The surface that this nanobody covers on a plasmid stabilization protein from Roseateles is formed by the target's N-terminal strand and the neighboring helices, where aliphatic side chains lie among charged and polar ones.

Target sequence: MKVCLHVEAQSDLLSIRKYIAARNQRRASSFVRELLDKIEGLAQMGDSFPVIARYARSGLRRRIHGNYQIIYRVFEEENTVDVLYVLHTSRDNVAFLAAWE

Starting nanobody: QVQLVESGGGVVQPGRSLRLSCAASGFTFSNYYDGWYRQAPGKQRELVASISSSDGSTNYADSVKGRFTISRDNSKNTMYLQMNSLKPEDTAVYYCAKSVIPLGDTDADYWGQGTQVTVSS

Folding the sequences together gives this model.
Amino acid sequence: MKVCLHVEAQSDLLSIRKYIAARNQRRASSFVRELLDKIEGLAQMGDSFPVIARYARSGLRRRIHGNYQIIYRVFEEENTVDVLYVLHTSRDNVAFLAAWE
Amino acid sequence: QVQLVESGGGVVQPGRSLRLSCAASGFTFSNYYDGWYRQAPGKQRELVASISSSDGSTNYADSVKGRFTISRDNSKNTMYLQMNSLKPEDTAVYYCAKSVIPLGDTDADYWGQGTQVTVSS
């Protein structure tokens, strides 16, 4: 199964790298690597993490790493794991994710 | 785990050619960028060549255009850098890289260990 990183998730990762790099560029690179390792692991473990109840009709799941959540779904027709967002866990996402309800 | 392993570096005289290879394993992203970077002593790493997985489009640093060619063999999960007409200023450690976001001037998501290329008379 392949991992498809949607443009929004790519933008999220770039923003995370920039945010951390303002204080520590080496840590920014290592933390983004940890996130990418967790994202890549979804190719083998896509069904291992909980469906988000509020977005169950869309099949959205999340995997937590540090203070970030990886929002994804398994798209069985394409044999892909679609990673949609990488969001800070403290962020209020209800309005942001309303289209997925 | 993603692993990138470079090979093909060495010591050559000016005007000669080398081909670098980068074997990838554990990489499962469907959309990505492949690149070659180099770092000379005392200098920052620089992007030398890149190729997109989506449309095969390539980019080259001005200093290597017409001399270097990046390519990819998807059946072997291997990318190459053909380096022709080598010059002493091409002397550097060459790193292969993969990224799921566009390659930066100095940064990528995954790196190989590096292979030394030395061009001297």

Every structure and outcome below reflects a computational model's reading of the interface, not a laboratory measurement. Residues are numbered sequentially along each chain, without an antibody scheme. All mutations are in the binder, and each is made on, and compared with, the best design so far, called the baseline.

At the start, the backbones of T28 and S30 in CDR1 hydrogen-bond to that of target V3, N31 bonds to the backbone of target L5, and F29 rests against target V3, I39 and E40. CDR3 meets the helices through V100, I101, D109 and Y110.

In the S30Y mutant, predicted recognition of the target is intact. This CDR1 position keeps its main-chain bond to target V3 and trades the serine's additional hydrogen bond for packing against target K2 and C4. The exchange appears even, and S30 stays.

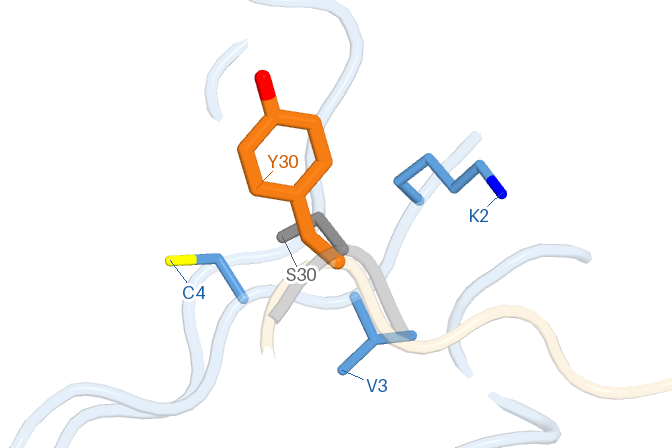
S30Y beside target K2, V3 and C4, with the old side chain gray, the new one orange and target residues blue. Only one of the repeated predictions is pictured each time, with dashes for its possible hydrogen bonds; only those that persist from model to model count as bonds in the text.

With I101P introduced, computed affinity holds steady. In CDR3, isoleucine contacts target Q10 and L14, whereas proline lies against L13, L14 and R17. Binder S30 gains contact with target C4, and binder N31 and Y33 with target Q10, but T28 loses its backbone bond to the strand. These shifts may cancel, and the baseline is unchanged.

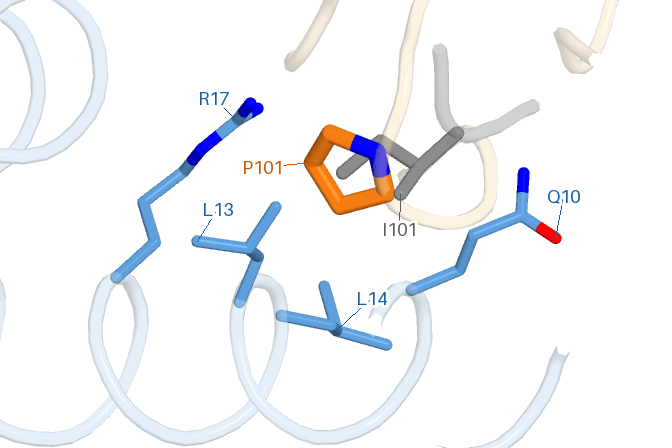
I101P beside target Q10, L13, L14 and R17.

F29R gives a binder predicted to be looser than the baseline. The phenyl ring touches both the target strand, at V3, and a helix, at I39 and E40, while the arginine mutant cannot be placed reliably. A charged group probably suits this largely nonpolar site poorly, and F29 is retained.

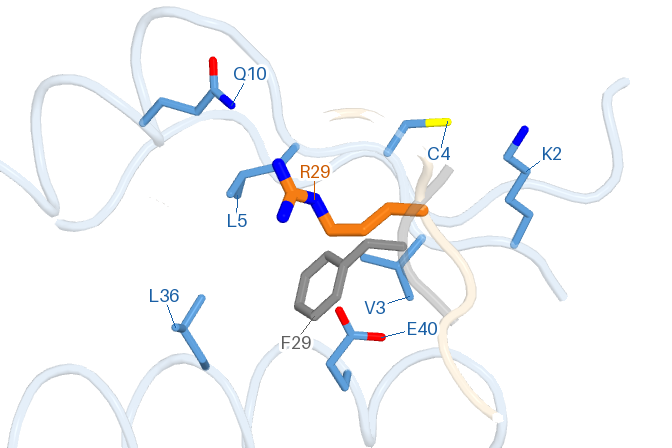
F29R with target residues including V3, L5, L36 and E40.

In the F29E mutant, modelled recognition is poorer. The ring's packing again gives way to an uncertain binding mode, and the mutation is dropped. Since both charges fare badly, loss of the hydrophobic ring is a likelier cause than the sign of the charge.

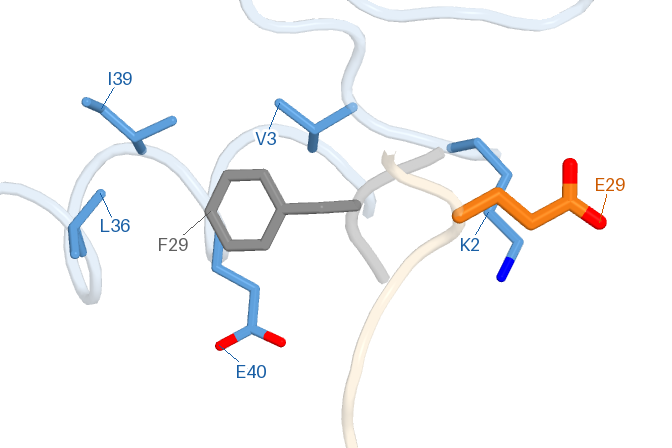
F29E laid onto the baseline pose, with target K2, V3, L36, I39 and E40.

With D55G introduced, expected affinity is about the same. Neither aspartate nor glycine at this CDR2 position makes a lasting contact with the target, which may be why removing the charge matters little. D55 remains.

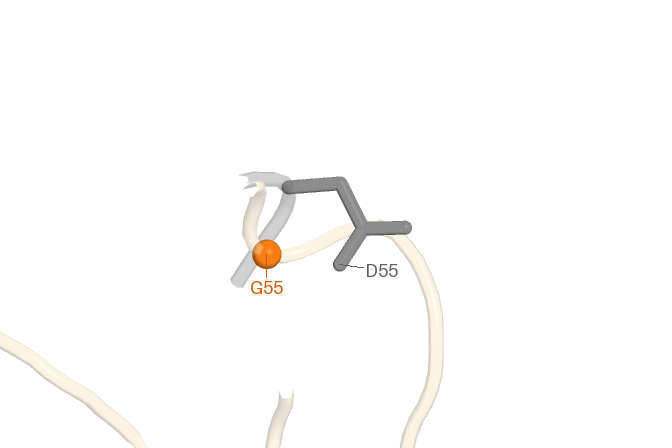
D55G, with no target residue near enough to be drawn.

S54I yields a binder predicted to be about as tight as the baseline. This CDR2 neighbor also lacks a consistent partner before and after, so the added hydrophobic surface presumably has nothing to bury itself against. It is not adopted.

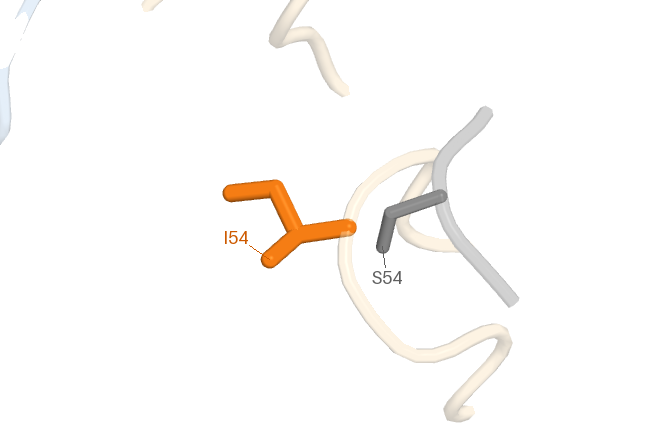
S54I, with no target residue within drawing range.

In the F27Y mutant, computed recognition is preserved. The CDR1 phenylalanine only grazes target K2 and E40, and tyrosine grazes K2 alone. The new hydroxyl seems to find no use at this margin of the interface, and F27 stays.

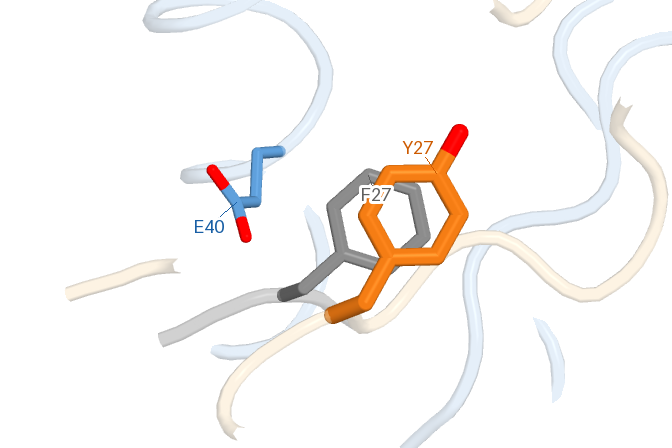
F27Y beside target E40.

With Y110K introduced, predicted affinity changes little. The CDR3 tyrosine leans on target R33 and L36, whereas lysine merely brushes E40, and the salt bridge from binder D109 to target R17 disappears. The contacts do not explain why these losses are tolerated. The baseline keeps Y110.

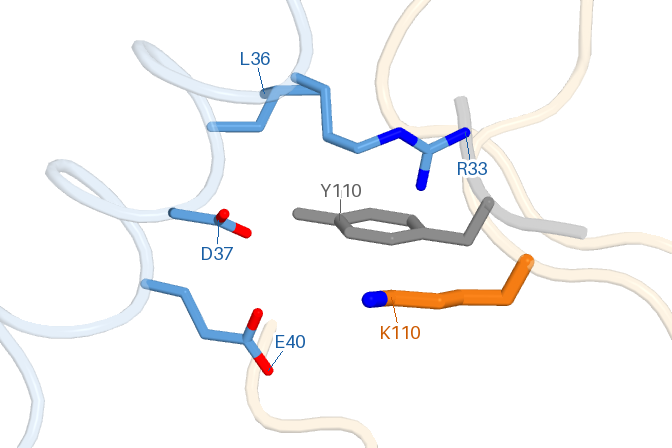
Y110K with target R33, L36, D37 and E40.

T28H produces a binder predicted to be tighter than the baseline. Threonine offers only its backbone bond to target V3. Histidine preserves that bond, hydrogen-bonds to target E40 through both backbone and side chain, and packs against E40 and A43. The imidazole, a flat ring that can donate to a carboxylate, plausibly helps CDR1 hold strand and helix at once. Although binder V100 loses its backbone bond to target Q10, T28H is carried forward.

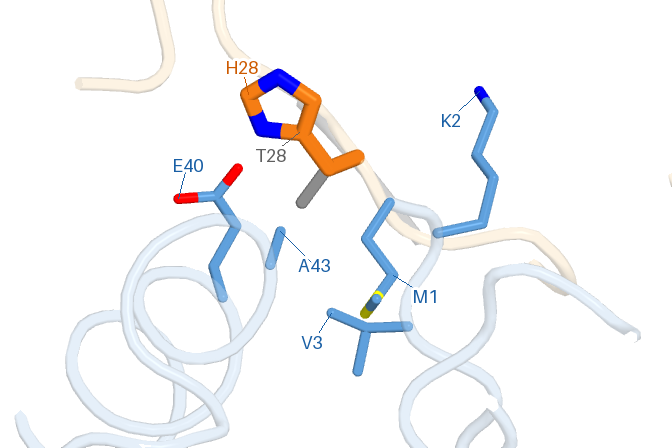
T28H with target M1, K2, V3, E40 and A43.

In the N31F mutant, modelled recognition is poorer than in the new baseline. The CDR1 asparagine bonds to the backbone of target L5, whereas phenylalanine only skims target Q10. A small polar group probably suits the exposed strand backbone better than a bulky ring with little to pack against, and N31 is kept.

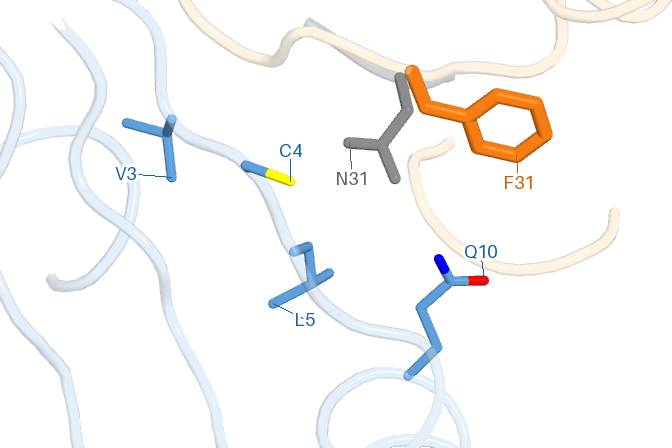
N31F with target V3, C4, L5 and Q10.

With D109F introduced, computed affinity stays level. The CDR3 aspartate forms a salt bridge with target R17, bonds through its backbone to R33 and touches L36. Phenylalanine instead packs against target R17, V32 and L36, so nonpolar contact may compensate for the lost polar bonds. D109 remains.

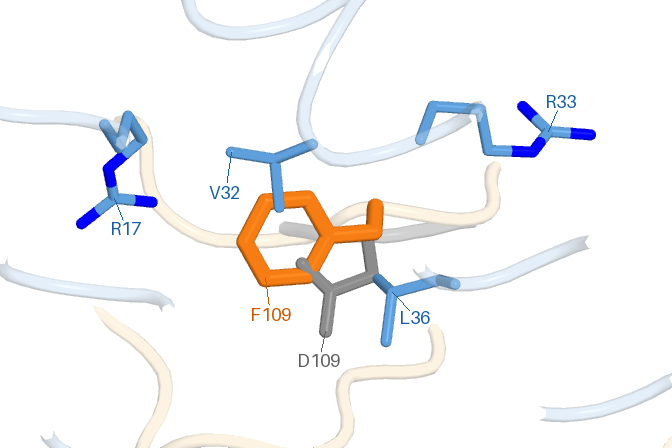
D109F with target R17, V32, R33 and L36.

F29P results in a binder predicted to be far looser than the baseline. The ring's contacts with target V3, I39 and E40 give way to no dependable arrangement. Proline removes the aromatic group, lacks an amide hydrogen and constrains the backbone, so it may also disturb the strand pairing of binder H28 and S30 on either side. It is discarded.

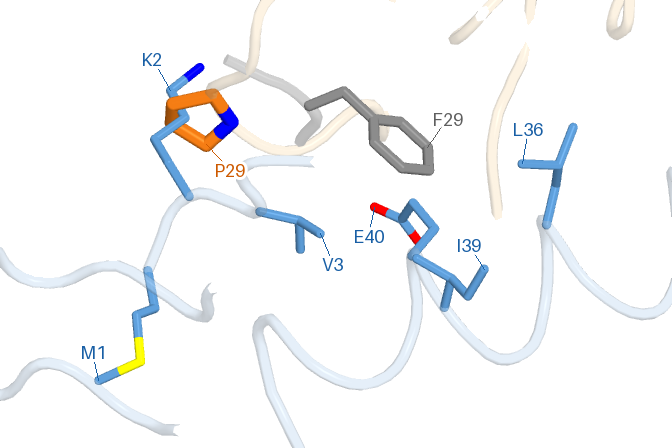
F29P laid onto the baseline pose, with target residues including V3, L36, I39 and E40.

In the I101L mutant, predicted recognition is better. In the current baseline, isoleucine contacts target L13 and L14. Leucine reaches Q10 as well, and binder P102 settles against target L14. Moving the side-chain branch away from the backbone may let CDR3 fit this hydrophobic helix face more closely. The bond from N31 to target L5 and the bridge from D109 to target R17 are both lost, yet I101L joins T28H in the baseline.

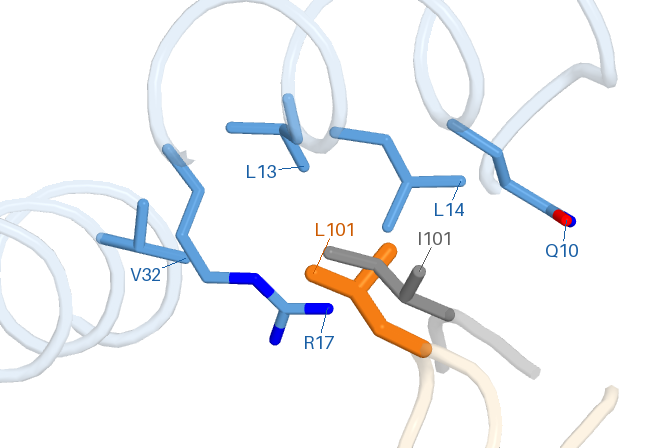
I101L with target Q10, L13, L14, R17 and V32.

With D109E introduced, expected affinity falls. Aspartate now rests against target L36, while the longer glutamate also reaches V32 and restores the salt bridge to R17. Binder N31 regains its bond to target L5 and the backbone of binder D107 bonds to target R17, but P102 leaves target L14. That lost packing may matter, although the contacts, mostly gains, do not readily explain the result. D109 is retained.

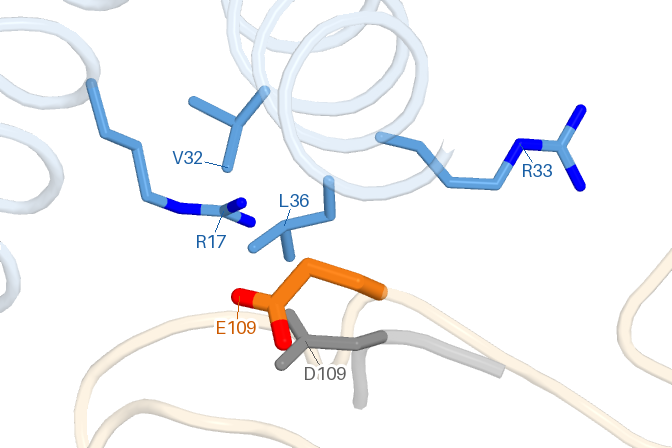
D109E with target R17, V32, R33 and L36.

Y33Q makes a binder predicted to be tighter than the baseline. Neither residue at this CDR1 position holds a persistent contact with the target, so the contacts offer no explanation, and an indirect effect on loop shape is only a possibility. Y33Q is carried forward.

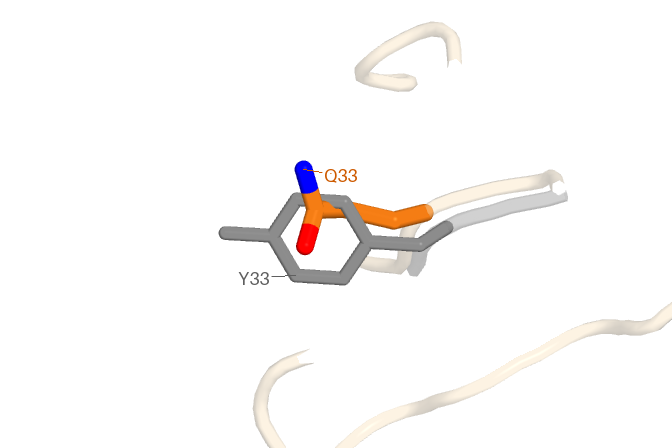
Y33Q, with no target residue close enough to appear.

In the Y110N mutant, computed recognition is poorer. In this baseline the tyrosine hydrogen-bonds to target D37, whereas the shorter asparagine scarcely reaches target R33. Binder F29 and N31 gain contacts with target L5, but H28 loses a hydrogen bond to target E40. The lost bonds may account for the decline, though the earlier tolerance of lysine suggests that the value of tyrosine depends on the background or on its replacement. Y110 stays.

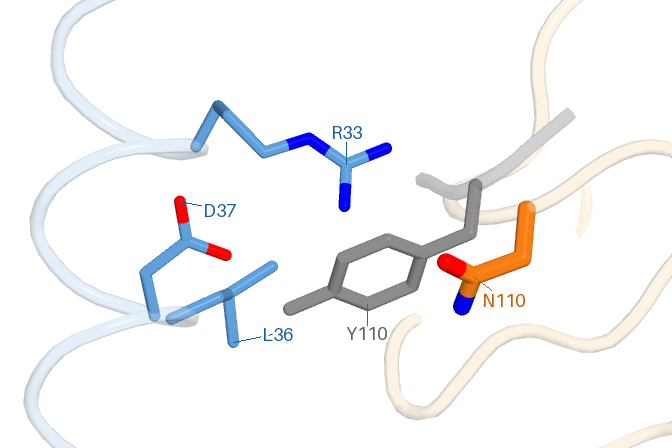
Y110N with target R33, L36 and D37.

The best design overall is T28H/Y33Q/I101L, which is predicted to bind far better than the starting nanobody and has a confidently modelled interface.

Final sequence: QVQLVESGGGVVQPGRSLRLSCAASGFHFSNYQDGWYRQAPGKQRELVASISSSDGSTNYADSVKGRFTISRDNSKNTMYLQMNSLKPEDTAVYYCAKSVLPLGDTDADYWGQGTQVTVSS

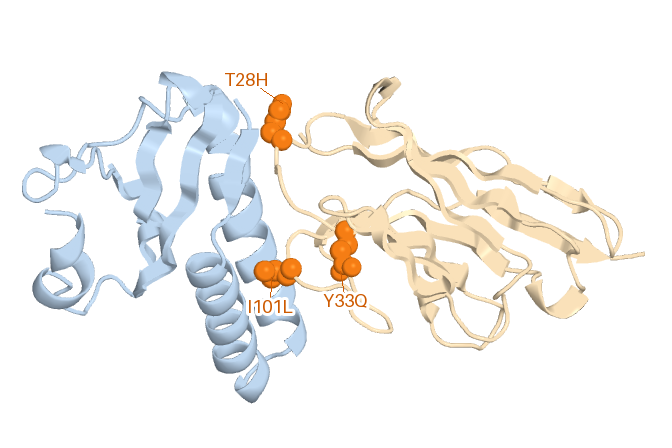
The whole final complex, with the target pale blue, the binder pale orange and the side chains changed by T28H/Y33Q/I101L as orange spheres.

Against this target, the predictions favor a binder that pairs with the N-terminal strand while gripping the adjacent helices. In CDR1, the backbones of positions 28 and 30 bond to target V3, histidine at 28 engages target E40 and A43, and phenylalanine at 29 sits among target V3, L36, I39 and E40. In CDR3, the favored arrangement is aliphatic, with V100 against target L5, leucine at 101 against target Q10, L13 and L14, and P102 against L14. Aspartate at 109 and tyrosine at 110 complete the interface at target R33, L36 and D37, and glutamine is preferred to tyrosine at binder position 33 despite making no steady contact.

The predictions disfavor a charge or, above all, proline at binder position 29, as well as phenylalanine at 31, glutamate at 109 and asparagine at 110. They are indifferent to the substitutions tried at 27, 30, 54 and 55, and they do not require a salt bridge to target R17.